User: A tyrosine on a strand of my target, a SnoaL-like domain-containing protein, meets both backbone and side chain of a nanobody's CDR3 loop.

The target: MKIIILVLSLSFFSFTFAQNHNGEKAEINKVVQQFKESIIKKDSVTFYSLFHENPVVWIGLVKDKTQQKRVELNPANTKNFFRDTYEIFFRGILEEKDATEEKFEDVQIINDEVIASVTFNYSFWFNNKMTNWGKEFWHLIKVDGKWKITSVVYSYELTKYYPKPK

The starting nanobody: EVQLVESGGGLVQPGGSLRLSCAASGFSTFGSEMSWVRQAPGKGLEWVATITADGKGKDYVDSVKGRFTISRDNAKKSLYLQMNSLRAEDTAVYYCARYHFFFFEIDYRGQGTLVTVSS

Backbone model:
Amino acid sequence: MKIIILVLSLSFFSFTFAQNHNGEKAEINKVVQQFKESIIKKDSVTFYSLFHENPVVWIGLVKDKTQQKRVELNPANTKNFFRDTYEIFFRGILEEKDATEEKFEDVQIINDEVIASVTFNYSFWFNNKMTNWGKEFWHLIKVDGKWKITSVVYSYELTKYYPKPK
Amino acid sequence: EVQLVESGGGLVQPGGSLRLSCAASGFSTFGSEMSWVRQAPGKGLEWVATITADGKGKDYVDSVKGRFTISRDNAKKSLYLQMNSLRAEDTAVYYCARYHFFFFEIDYRGQGTLVTVSS
């Protein structure tokens, strides 16, 4: 009985220990913090440095409830996804006179030593007023010792139509 | 004040071609995705085409795919719509528009340009 319990405990600990990438998680969390701070400070140099130089996916998808409302109010709003670049997104931040902030909740990082995903619930704030919210997914790779974002995909709900659940 | 001025509309026979232009005045409006929308007689606004700010991404409503081409010249702050193989159902007032980069609401402010496809 004691030997069986010890073997099960060691197997469980071995499995958990082998999947532990806490050093890389700290590095990836730094990318998360620099992304957030860059939007607050409107720091394009830091923001652009977080992304891989090759084509980077940047896609937003308007969720069905908001899209139905958008089409009801203006039938020309039939397009529900928006393909851009991280540079175009940040140019919008730079041109915006008002304060900008993206807040993250429930950040989860899954990684090995060379690839990662980051998932979270986001809200976007304009002069301390939430304007939109959803889920956001990142993929990252480690290139020359640095974690770089290769894709950003997010869902989009307008707060004025559908407030974020508390 | 930012203004969008559409031109290039007219009367054309079915199968014909037209090139629409949109000139932007004011400096900030042209840095984003741009679109063409249209309003046929007695109908609501319909989205036609969108082009990304860098001009590399283009999307079309299914009814115009293969016939219409959206393009832009950022140096001239101009948006274009090349319309080929025109059909009677393409008859509309055409407007250039932008999506707001945070809210994705379409915004059109010009007088539009009338395209009439008729025998």

Advisor: All structures and outcomes here are computed predictions, with no experimental measurement behind them. Substituted residues are the binder's, and the residues they touch are the target's.

User: In CDR3, Phe102 touches Ile93, Phe124 and Phe126 and hydrogen-bonds through its backbone to that tyrosine, Tyr156. Phe103 touches Thr131. Are leucine in place of Phe102 and isoleucine in place of Phe103 likely to reinforce the interaction?

Advisor: No, it is likely left as is, and the start remains the running best. Leu102 keeps both target phenylalanines, while Ile103 takes over the Tyr156 bond, suggesting neither ring is essential.

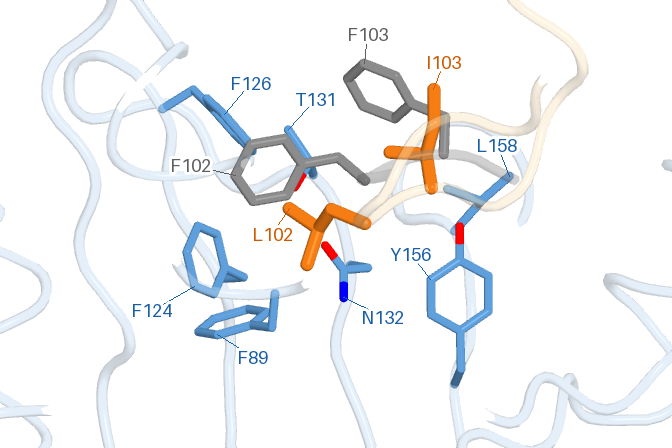
Leucine at 102 and isoleucine at 103 near target Phe126 and Tyr156, with old side chains gray, new ones orange and target residues blue. In every panel, a dashed line is a polar contact in that particular model; the text goes by what most predictions agree on, which may be fewer bonds.

User: CDR3's Tyr99 rests against Lys79 and Phe82, and Ile106's backbone bonds to Asn77. Would you expect phenylalanine in place of Tyr99 and glutamine in place of Ile106 to help engagement?

Advisor: No, they should hinder it. This mutant has no reliable bound arrangement, so contacts cannot explain why.

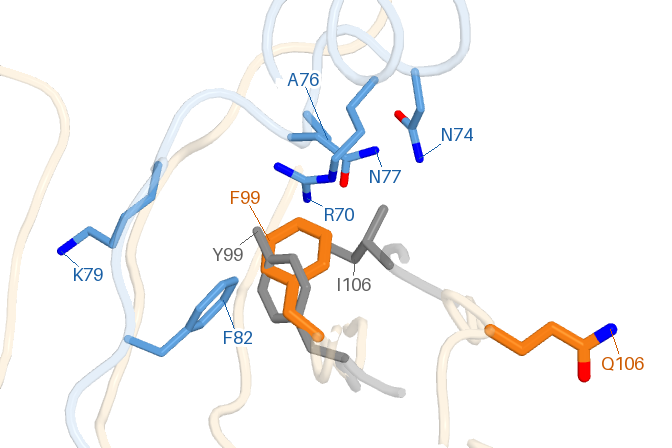
Phenylalanine at 99 and glutamine at 106, with target Asn77, Lys79 and Phe82.

User: CDR3's Phe104 touches Phe82 and Tyr156, its backbone bonding to Arg70. Does histidine there, with isoleucine in place of Phe102 at the hydrophobic patch, help or hurt?

Advisor: It helps, by prediction, giving a new running best. His104 keeps those contacts and adds hydrogen bonds to Asp84 and Tyr156, while Ile102 meets Phe89, Phe124 and Phe126. A polar ring may suit the mixed surroundings at 104, though neither substitution is isolated.

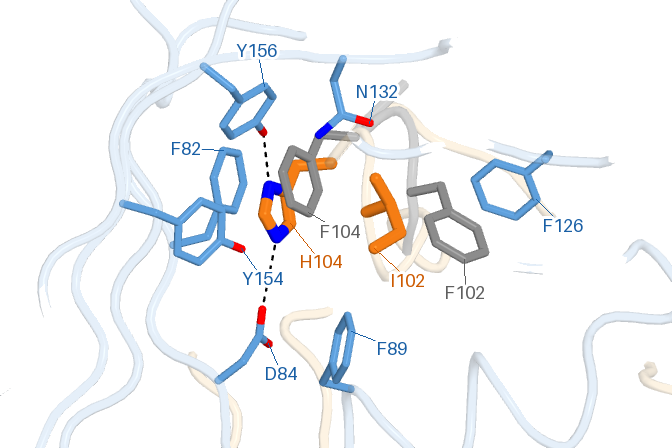
Histidine at 104 and isoleucine at 102, with target Asp84, Phe89 and Tyr156.

User: Neighboring Glu105 now pairs with Lys160 and hydrogen-bonds to Tyr161. Assume tyrosine there and isoleucine in place of His104. Is binding predicted to drop?

Advisor: Yes, it is predicted to drop sharply. No dependable binding geometry emerges, so blaming lost polar bonds is only a guess.

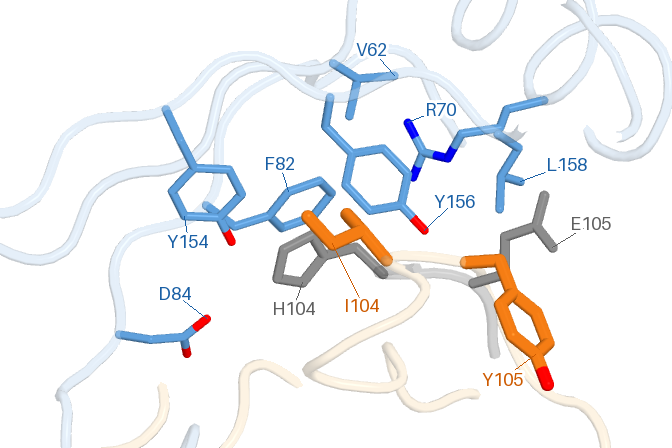
Isoleucine at 104 and tyrosine at 105, with target Arg70, Asp84 and Tyr156.

User: At those same contacts, are lysine in place of His104 and aspartate in place of Glu105 likely to reinforce the interaction?

Advisor: No, it is likely unchanged, and neither is kept. Lys104 forms a salt bridge with Asp84, but the shorter Asp105 loses Lys160, so gain and loss may cancel.

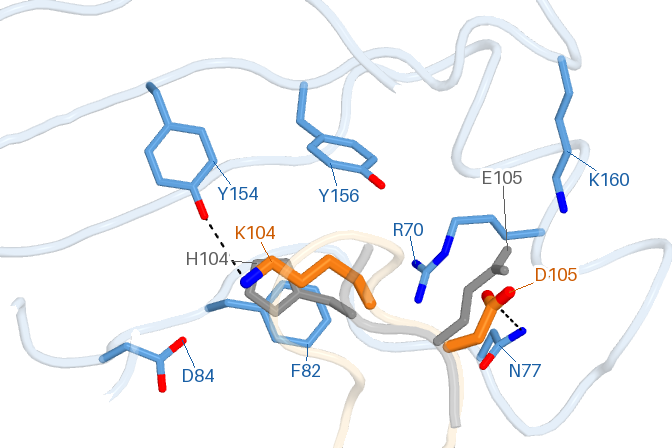
Lysine at 104 and aspartate at 105, with target Asp84 and Lys160.

User: CDR1's Thr29 touches Arg91, and Phe103 now lies against Phe126, Thr131 and Leu158. Should isoleucine in place of Thr29 and methionine in place of Phe103 help engagement?

Advisor: No, predicted engagement seems unaffected, and the running best stands. Ile29 loses Arg91, while Met103 keeps Thr131, Leu158 and the backbone bond to Tyr156, perhaps enough to replace the ring.

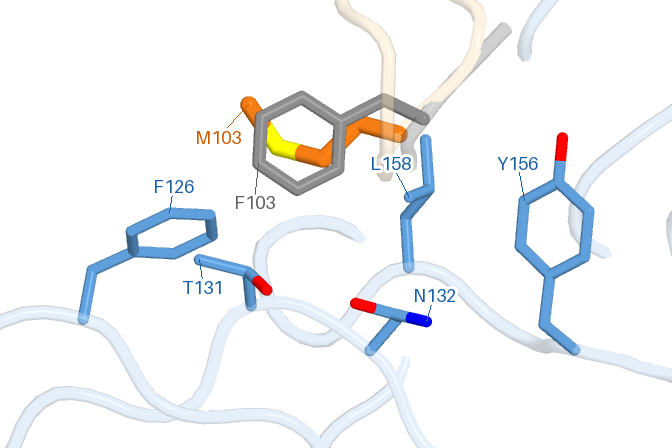
Methionine in place of Phe103, with target Thr131, Tyr156 and Leu158.

User: Ile102 sits among target phenylalanines, and His104 bonds to Asp84 and Tyr156. Do lysine in place of Ile102 and tryptophan in place of His104 help or hurt?

Advisor: They are predicted to hurt. Lys102 pairs with Asp98 but leaves Phe89 and Phe124, and Trp104 lacks histidine's side-chain hydrogen bonds. The salt bridge probably cannot repay those losses.

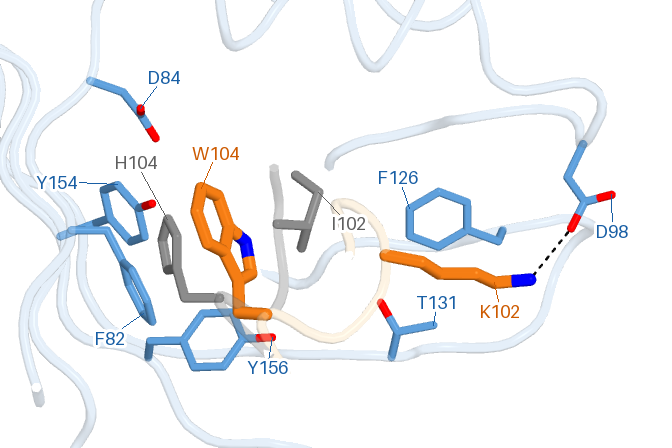
Lysine at 102 and tryptophan at 104, with target Asp84, Asp98 and Phe126.

User: CDR2's Gly57 has no lasting contact, while Phe103 touches Phe126, Thr131 and Leu158. Assume phenylalanine in place of Gly57 and glutamate in place of Phe103. Is binding predicted to drop?

Advisor: No, it's predicted to rise, making this mutant the running best. Phe57 lies against Arg83, and Glu103 pairs with Lys160 while keeping Leu158 and Tyr156. Added surface, matched charge or both may contribute.

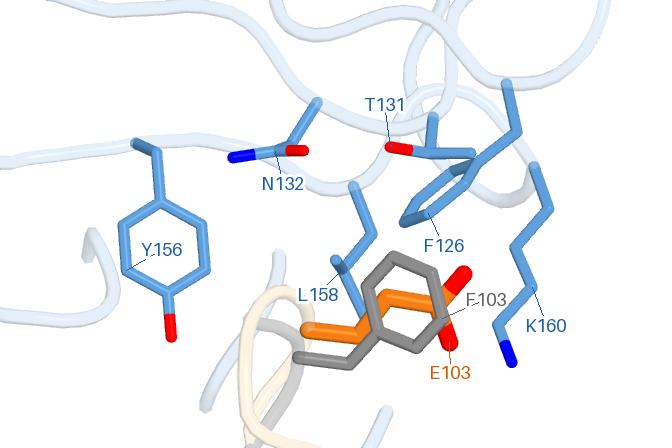
Glutamate in place of Phe103, with target Tyr156, Leu158 and Lys160.

User: In CDR2, Ala53 touches Ile88 and Phe57 touches Arg83. Are leucine in place of Ala53 and tyrosine in place of Phe57 likely to reinforce the interaction?

Advisor: No, it likely stays level, so neither carries forward. Both keep the same partners, and the extra bulk apparently adds little.

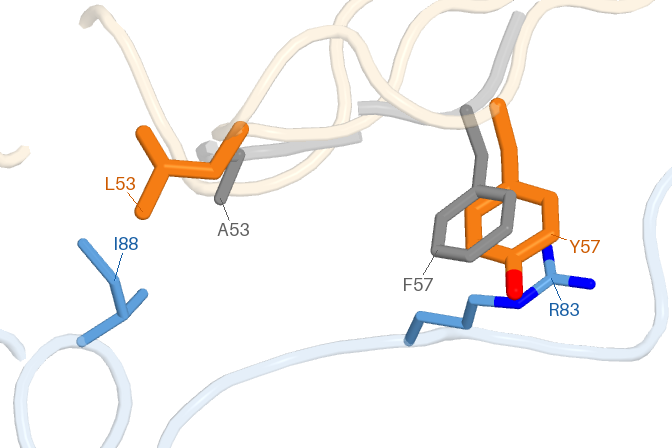
Leucine at 53 and tyrosine at 57, with target Arg83 and Ile88.

User: CDR1's Gly31 grazes Ile88, and CDR3's Phe101 covers Gly92, Ile93 and Phe126. Would you expect leucine in place of Gly31 and valine in place of Phe101 to help?

Advisor: No, they are expected to hinder engagement severely. Leu31 reaches Arg91, but Val101 touches only Ile88. Valine may be too small to span helix and strand, though leucine could share the blame.

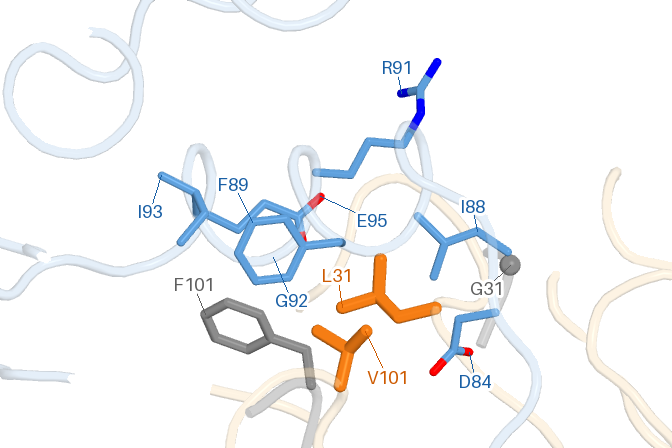
Leucine at 31 and valine at 101, with target Ile88, Arg91 and Gly92.

User: CDR2's Thr52 brushes Arg83, and Ile102 meets Phe89, Phe124 and Phe126. Do asparagine in place of Thr52 and phenylalanine in place of Ile102 help or hurt?

Advisor: They help in the predictions, and join the running best. Asn52 hydrogen-bonds to Asp84, and the restored Phe102 covers Gly92, Ile93 and Phe126. Binder Asp54, Phe57 and Asp59 also gain contacts, so a closer CDR2 fit may contribute.

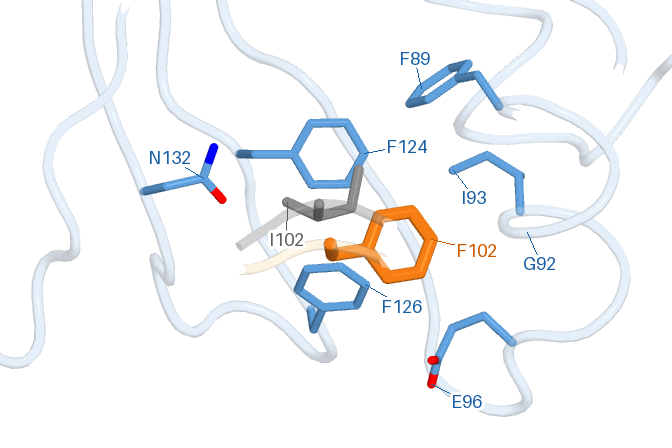
Phenylalanine in place of Ile102, with target Gly92, Ile93 and Phe126.

User: CDR1's Glu33 pairs with Lys79 and touches Phe82. Assume lysine there, and arginine in place of Phe102 on its hydrophobic patch. Is binding predicted to drop?

Advisor: Yes, it is predicted to drop. Arg102 finds target Glu102 and Glu136 but leaves Gly92, Ile93 and Phe126, while Lys33 loses its salt bridge. Burying arginine or placing lysine near target Lys79 could be costly.

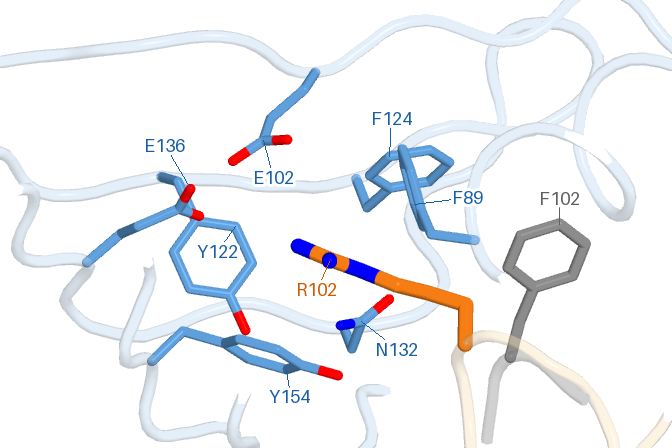
Arginine in place of binder Phe102, with target Phe89, Glu102 and Glu136.

User: Gly31 now has no stable partner, and Glu33 still pairs with Lys79. Are asparagine in place of Gly31 and alanine in place of Glu33 likely to reinforce the interaction?

Advisor: Yes, it is likely reinforced, and this becomes the running best. Asn31 hydrogen-bonds to Glu95. Ala33 makes no lasting contact, but binder Asp59 picks up Lys79, plausibly making the glutamate dispensable.

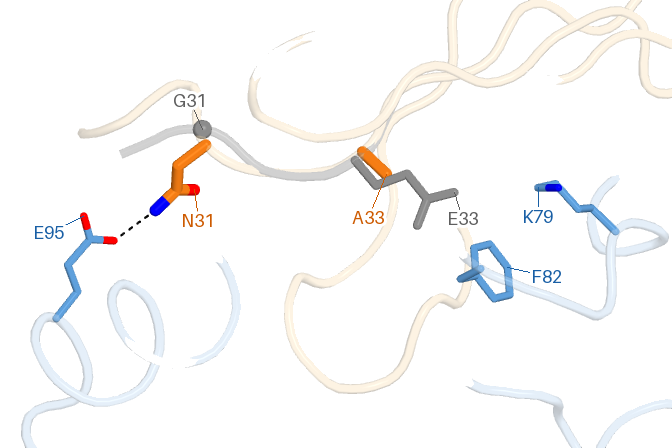
Asparagine at 31 and alanine at 33, with target Lys79, Phe82 and Glu95.

User: CDR2's Asp59 bridges Lys79 and Arg83, and Phe102 covers Gly92, Ile93 and Phe126. Should tyrosine in place of Asp59 and arginine in place of Phe102 help engagement?

Advisor: No, they are expected to hinder it greatly. Tyr59 touches Lys79 and Phe81 but cannot form salt bridges. Arg102 trades Gly92 and Ile93 for pairing with Glu96 and Asp98, apparently poor compensation.

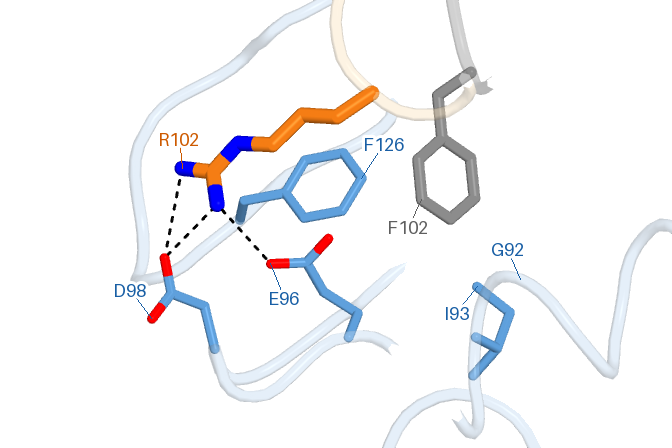
Arginine in place of Phe102, with target Glu96, Asp98 and Phe126.

User: In CDR2, Asp54 touches Ile88, and Phe57 spans Arg83, Asp84 and Thr85. Do asparagine in place of Asp54 and methionine in place of Phe57 help or hurt?

Advisor: They hurt predicted binding badly. Asn54 keeps Ile88, while Met57 and binder Lys56 lose Thr85. These small changes do not explain so large a drop.

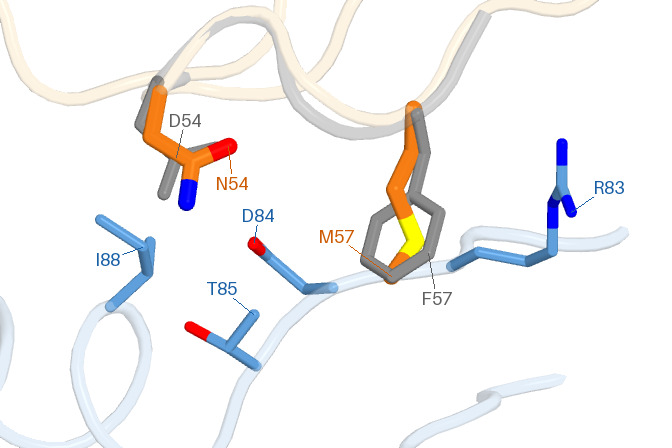
Asparagine at 54 and methionine at 57, with target Arg83, Thr85 and Ile88.

User: Which design is best overall?

Advisor: The mutant carrying Asn31, Ala33, Asn52, Phe57, Glu103 and His104. Its interface is confidently modelled, and it is predicted to bind far better than the start.

Its sequence: EVQLVESGGGLVQPGGSLRLSCAASGFSTFNSAMSWVRQAPGKGLEWVATINADGKFKDYVDSVKGRFTISRDNAKKSLYLQMNSLRAEDTAVYYCARYHFFEHEIDYRGQGTLVTVSS

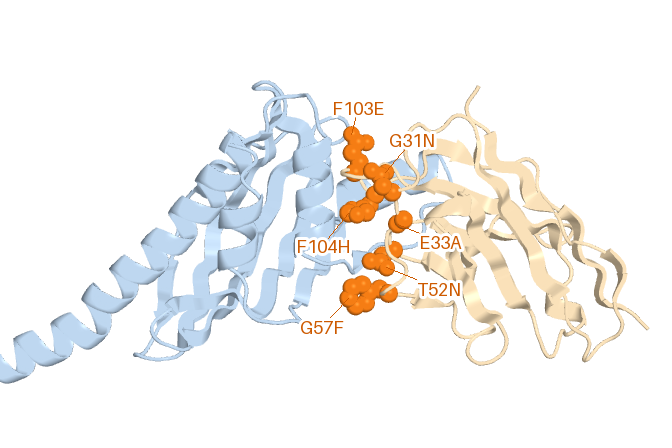
The final complex, target pale blue and binder pale orange, with substituted side chains as orange spheres.

User: What does this target want from a binder?

Advisor: Substitutions come in pairs, so individual roles are inferred. In CDR3, the predictions favor a large hydrophobic residue at 101 and a hydrophobic one at 102, around target Gly92, Ile93 and Phe126. They favor glutamates at 103 and 105 facing Lys160, a polar residue such as histidine at 104, and backbone bonds to Arg70, Asn77 and Tyr156.

Elsewhere they favor an aromatic ring at 57 against Arg83, an acid at 59 between Lys79 and Arg83, and hydrogen-bond donors at 31 and 52 for Glu95 and Asp84. They disfavor mutants that put positive charge at 102, even with new salt bridges, shrink 101, remove the ring at 57, or replace the acid at 59 or 105 with tyrosine.